# Nanobody mutations at an interface with an Iridoviridae sulfhydryl oxidase

Target, a sulfhydryl oxidase from Iridoviridae: MSVYSFEPAGFGPRLWFVLHTAAAAAPTVLTPADRAAWLALLRNLHVLIPCKTCRTNYIKKIAHIDVDNWLRTRDDLFDLTVRIHNSVNGALGKPQFCPRAAAKLYGNGTARGVAVRRSR

Starting nanobody, numbered sequentially along its chain: QVQLVESGGGLVQAGGSLTLSCVASGRSVSDFTVGWFRQAPGKEREFVAAIRARGGSTNYADSVKGRFTISRDDAKNTVYLQMNSLKPEETAVYYCAAIDLDLTHYLDEVFDYWGQGTQVTVSS

All structures and binding outcomes here are predictions from modeled interfaces, not measurements.

## Acidic residues of CDR1 and CDR3

Step 1 tests D102E in CDR3, and predicted binding resembles that of the reference, the starting nanobody. Like Asp102, Glu102 forms a backbone-to-backbone hydrogen bond with target Asp66 and rests against target Trp70, but it loses the hydrogen bond to Trp70. That bond appears dispensable, and the reference is unchanged.

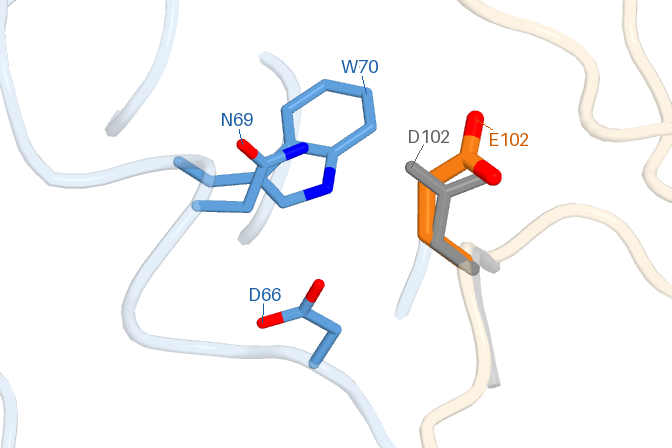
D102E beside target Asp66, Asn69 and Trp70, with the old side chain in gray, the new one in orange and target residues in blue. Each close-up shows one of several predicted models, with close polar atoms joined by dashes; a bond that most other predictions lack is treated as absent in the text.

Step 2 combines R27H in CDR1 with D112E in CDR3, and the mutant looks like a large setback in predicted binding. In the reference, binder Arg27 hydrogen-bonds to target Gln96, while binder Asp112 forms a salt bridge with target Lys61 and a hydrogen bond with Ser87. The mutant cannot be placed reliably on the target, so its contacts are unknown. Neither mutation can be blamed individually, and both are dropped.

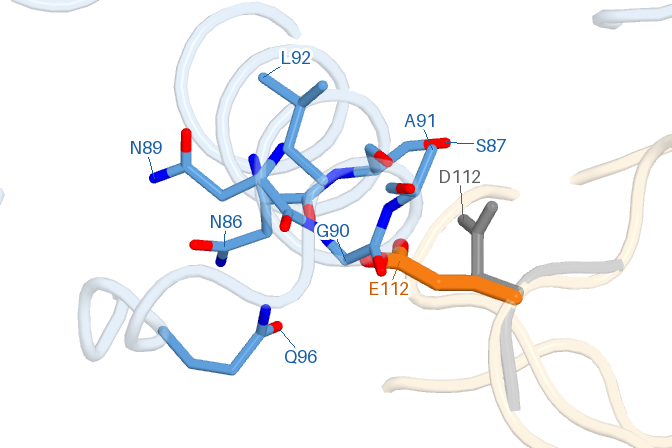
D112E overlaid on the reference pose, near target Asn86, Ser87, Gly90 and Gln96.

In step 3, there is reason to expect that D31E in CDR1 and I99V in CDR3 together weaken binding. Binder Asp31 makes a backbone hydrogen bond to target Arg83, and binder Ile99 only grazes target Lys61 and Ser87. Both mutations are chemically conservative, yet the model finds no dependable binding position. The old contacts do not explain the loss, and the reference stands.

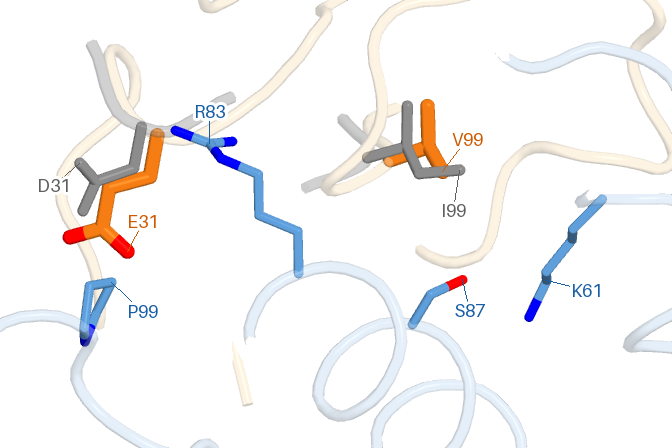
D31E and I99V with target Lys61, Arg83, Ser87 and Pro99.

Step 4 pairs D100E with L107P, both in CDR3, and predicted binding surpasses that of the reference. Glu100 retains the hydrogen bonds and packing that Asp100 has with target Arg83 and Asn86, but not the salt bridge to Arg83. Pro107 lies against target His64, as Leu107 does. Elsewhere, binder His105 loses contact with target His64, and binder Tyr113 with target Gly90.

These contacts do not account for the gain. Proline restricts the backbone and may help hold the loop in shape, but either mutation could be responsible. The double mutant becomes the reference.

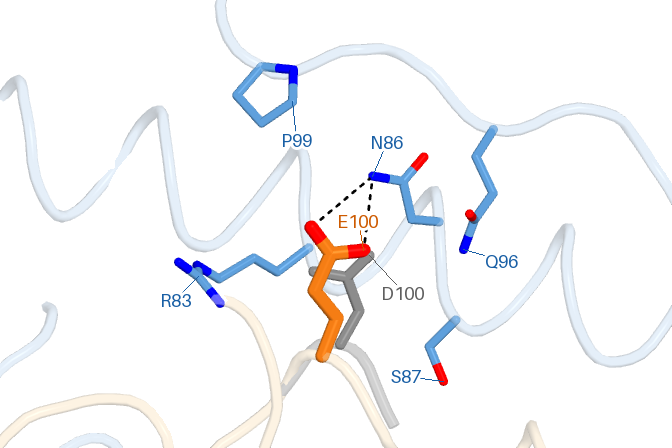
D100E among target Arg83, Asn86, Ser87, Gln96 and Pro99.

## The surface around target Trp70

Step 5 introduces A53L in CDR2, which looks like an improvement in predicted binding. Ala53 scarcely reaches target Arg83, whereas Leu53 packs against target Trp70. Covering part of the indole ring with a larger aliphatic side chain probably supplies the gain, even though binder Asp102 loses its hydrogen bond to Trp70. A53L joins D100E and L107P in the reference.

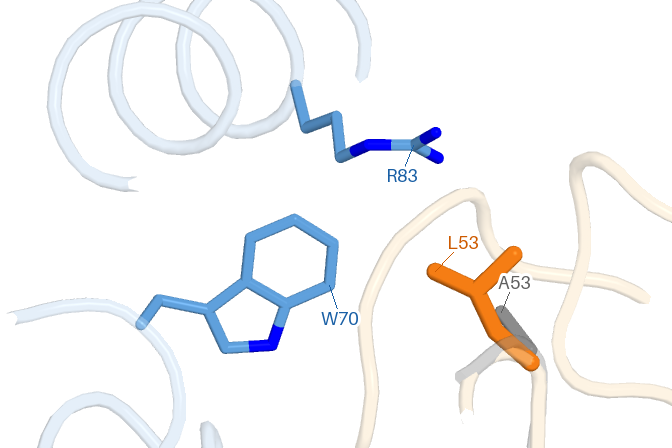
A53L with target Trp70 and Arg83.

In step 6, F32L in CDR1 together with D102E is expected to make binding neither stronger nor weaker. Neither Phe32 nor Leu32 touches the target consistently. Glu102 keeps the backbone bond to target Asp66, hydrogen-bonds to target Asn69 and Trp70, and packs on Trp70, but it also brings its negative charge close to that of Asp66. Binder Asp31 gains a salt bridge with target Arg83, while binder Glu100 loses its packing on Arg83 and its contacts with target Asn86. The gains and losses may cancel, and neither mutation is kept.

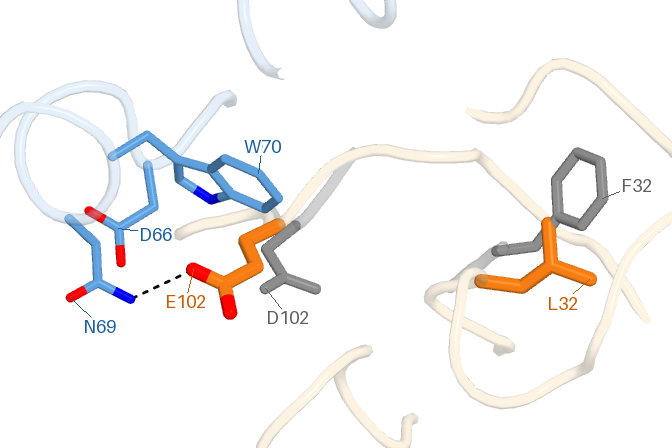
D102E and F32L, with target Asp66, Asn69 and Trp70.

Step 7 tests R54N in CDR2, and predicted binding trails that of the reference. Arg54 lies against target Trp70, hydrogen-bonds to the backbone of target Asn69 and forms a salt bridge with target Asp76. The shorter, neutral Asn54 makes no lasting contact, and a restored hydrogen bond from binder Asp102 to Trp70 does not compensate. This site seems to reward arginine's reach and charge, so Arg54 stays.

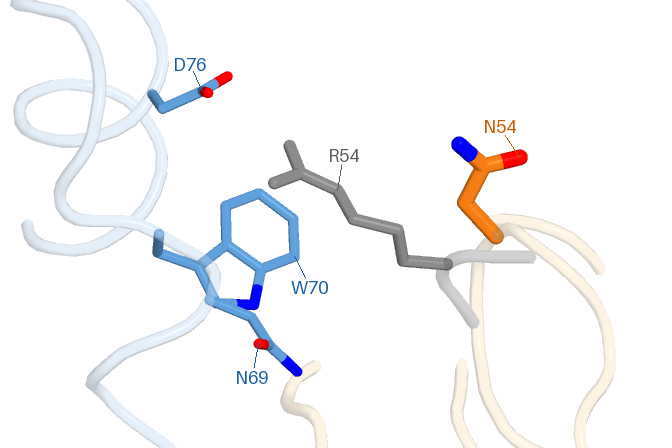
R54N with target Asn69, Trp70 and Asp76.

## Contacts with target Lys61, His64 and Trp70

Step 8 introduces V110A in CDR3, which looks like an even trade in predicted binding. Val110 packs on target Lys61 and His64 and makes a backbone hydrogen bond to Lys61. Ala110 retains only the His64 contact. New hydrogen bonds, from binder His105 to target His64 and from binder Asp102 to target Trp70, may offset the loss. The reference keeps Val110.

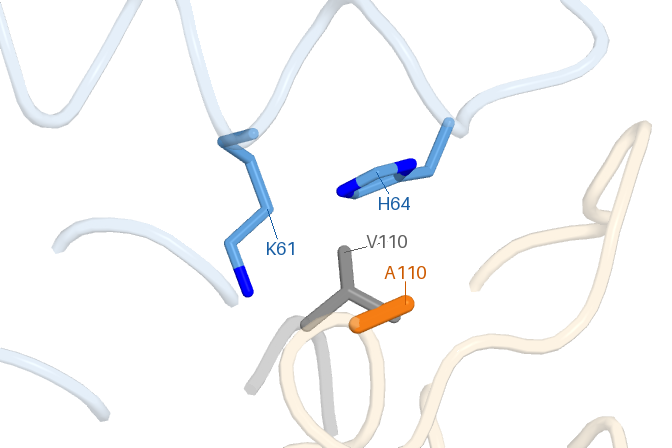
V110A beside target Lys61 and His64.

In step 9, there is reason to expect that L53Y in CDR2 weakens binding. Tyr53 gives up leucine's contact with target Trp70 and lies against target Arg83 instead. The neighboring binder Arg54 loses its bonds to target Asn69 and Asp76. In CDR3, Val110 leaves target His64 and Leu101 gains contact with target Ser87. Position 53 therefore seems to depend on fit, with alanine too short to reach Trp70 and tyrosine bulky enough to disturb Arg54. Leu53 is retained.

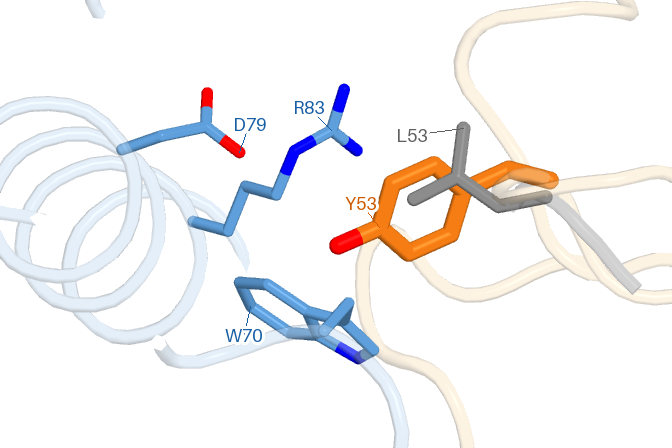
L53Y with target Trp70, Asp79 and Arg83.

Step 10 tests D112T in CDR3, and predicted binding falls far below that of the reference. Asp112 pairs with target Lys61 and hydrogen-bonds to target Ser87, whereas the mutant has no reliable modeled position. Threonine can hydrogen-bond but cannot form a salt bridge, so the lost charge is a plausible cause. Glutamate preserves the charge yet also fares badly in step 2, which suggests that length may matter too, although R27H clouds that comparison. Asp112 stays.

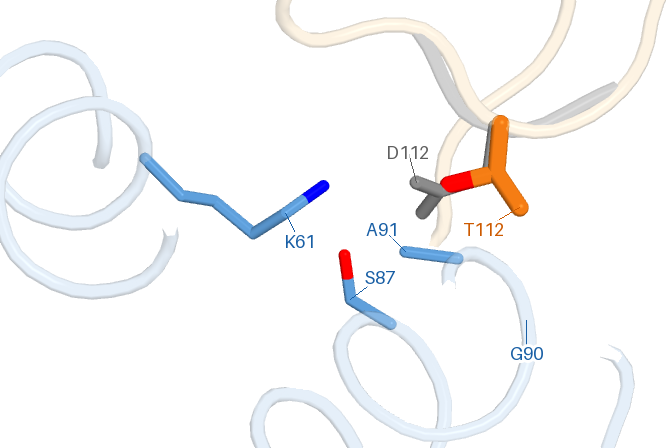
D112T overlaid on the reference pose, near target Lys61, Ser87, Gly90 and Ala91.

## CDR3 around target Ile65 and Arg83

Step 11 combines the reversion E100D with L103I, and the mutant looks like a step backward in predicted binding. Asp100 keeps the backbone bond to target Arg83 and the packing on Arg83 and Asn86, but lacks the hydrogen bond Glu100 makes to Asn86. Ile103 touches target His64 as well as Ile65, the partner of Leu103.

Binder Leu101 gains contact with target Lys61 and Ser87, but binder Val110 leaves His64 and binder Arg27 approaches the like-charged Arg83. The result is consistent with a preference for Glu100 without isolating it, and both mutations are dropped.

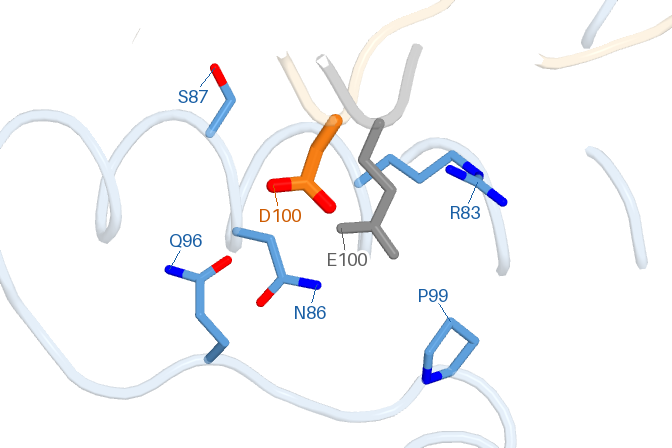
E100D among target Arg83, Asn86, Ser87, Gln96 and Pro99.

In step 12, L101I is expected to weaken binding. Leu101 and Ile101 both pack against target Ile65, Arg83 and Ile84, so the contacts alone do not explain the difference. Isoleucine branches closer to the backbone and may fit this largely nonpolar patch less well. Leu101 remains.

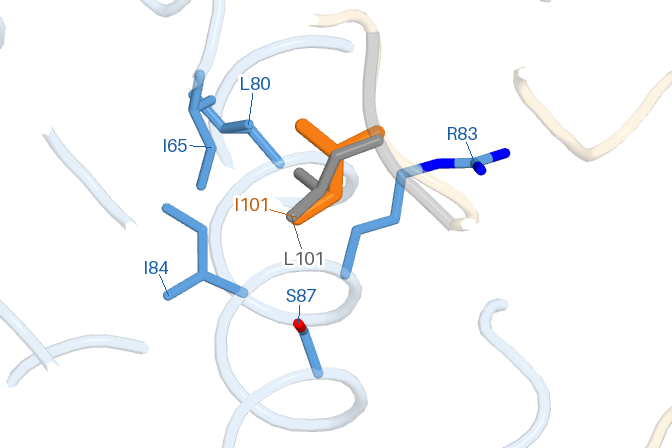
L101I with target Ile65, Leu80, Arg83, Ile84 and Ser87.

Step 13 tests L101T, and predicted binding trails that of the reference by a wide margin. Leucine is no longer there to cover target Ile65, Arg83 and Ile84, and no trustworthy complex emerges. Threonine branches early like isoleucine but is also smaller and polar, which could explain the larger penalty. The reference is unchanged.

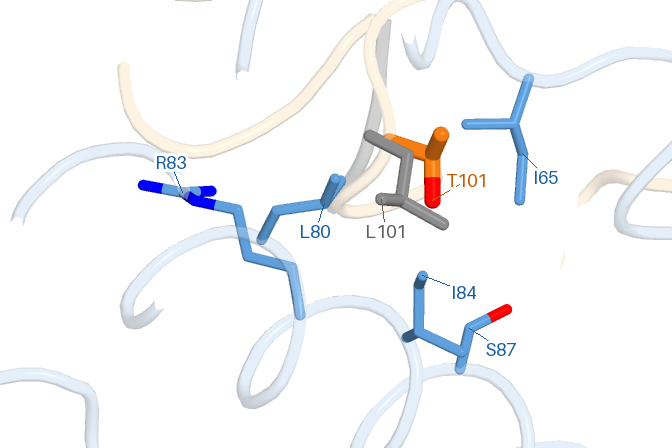
L101T overlaid on the reference pose, with target Ile65, Leu80, Arg83, Ile84 and Ser87.

Step 14 pairs D31L in CDR1 with L101E, and the mutant looks like a major loss in predicted binding. Leu31 lacks the backbone bond Asp31 makes to target Arg83 and has no stable contact. Glu101 still touches target Ile65 and Arg83 and forms a salt bridge with Arg83, but leaves Ile84. Binder Glu100 loses its hold on Arg83 and its hydrogen bond to target Asn86, while binder Asp102 regains contact with target Trp70.

A carboxylate on a nonpolar patch is probably costly despite the salt bridge, in line with the other results at position 101, although D31L may contribute. Neither mutation is kept.

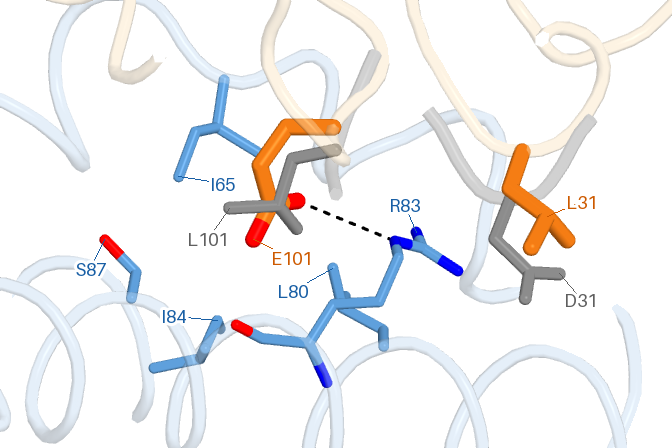
L101E and D31L, with target Ile65, Leu80, Arg83, Ile84 and Ser87.

In step 15, there is reason to expect that L103Y and D112I together make binding much weaker. In the reference, Leu103 packs on target Ile65 and Asp112 engages target Lys61 and Ser87, but the mutant cannot be positioned with confidence. Given step 10, removing the Asp112 carboxylate could be enough to explain this, so the effect of Tyr103 remains unknown. Both mutations are dropped.

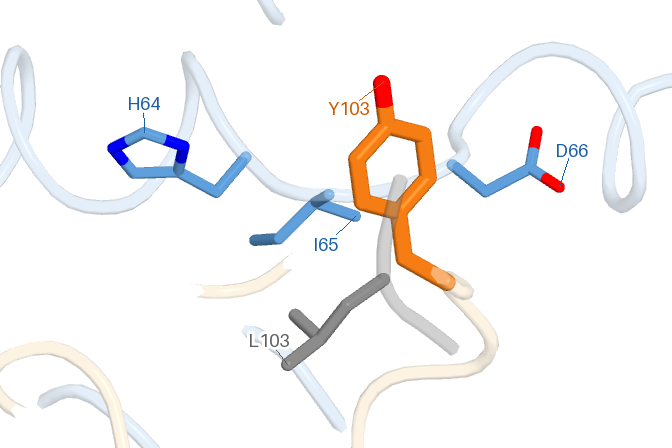
L103Y overlaid on the reference pose, beside target His64, Ile65 and Asp66.

## The complete interface

The best design is the reference established in step 5, carrying A53L, D100E and L107P. Its predicted binding is far better than that of the starting nanobody, and its interface is modeled with moderate confidence.

Final sequence: QVQLVESGGGLVQAGGSLTLSCVASGRSVSDFTVGWFRQAPGKEREFVAAIRLRGGSTNYADSVKGRFTISRDDAKNTVYLQMNSLKPEETAVYYCAAIELDLTHYPDEVFDYWGQGTQVTVSS

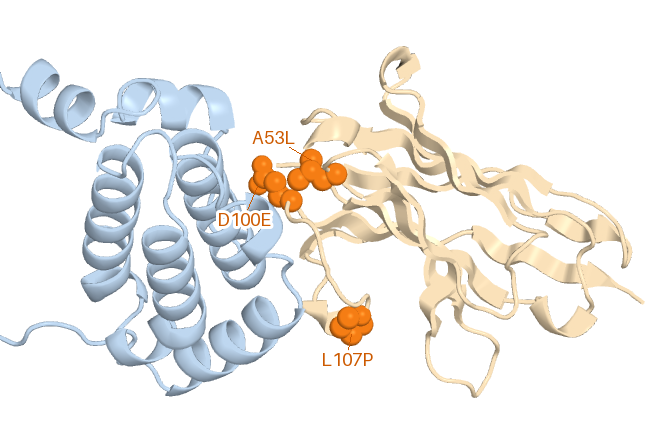
The final complex, with the target in pale blue, the binder in pale orange and the side chains that differ from the start as orange spheres.

The predictions favor a CDR3 with leucine at position 101, covering target Ile65, Arg83 and Ile84, and aspartate at 112, pairing with target Lys61 and Ser87. In CDR2, they favor leucine at 53 against target Trp70 and a long, positively charged arginine at 54 that reaches target Asp76. Glu100 and Pro107 are favored as a pair. Binder residues 102 and 104 bond backbone to backbone with target Asp66 and His64, and both glutamate at 102 and alanine at 110 appear to be tolerated.

The predictions argue against early-branching or polar side chains at 101, replacing Asp112, tyrosine at 53, and a short, neutral residue at 54.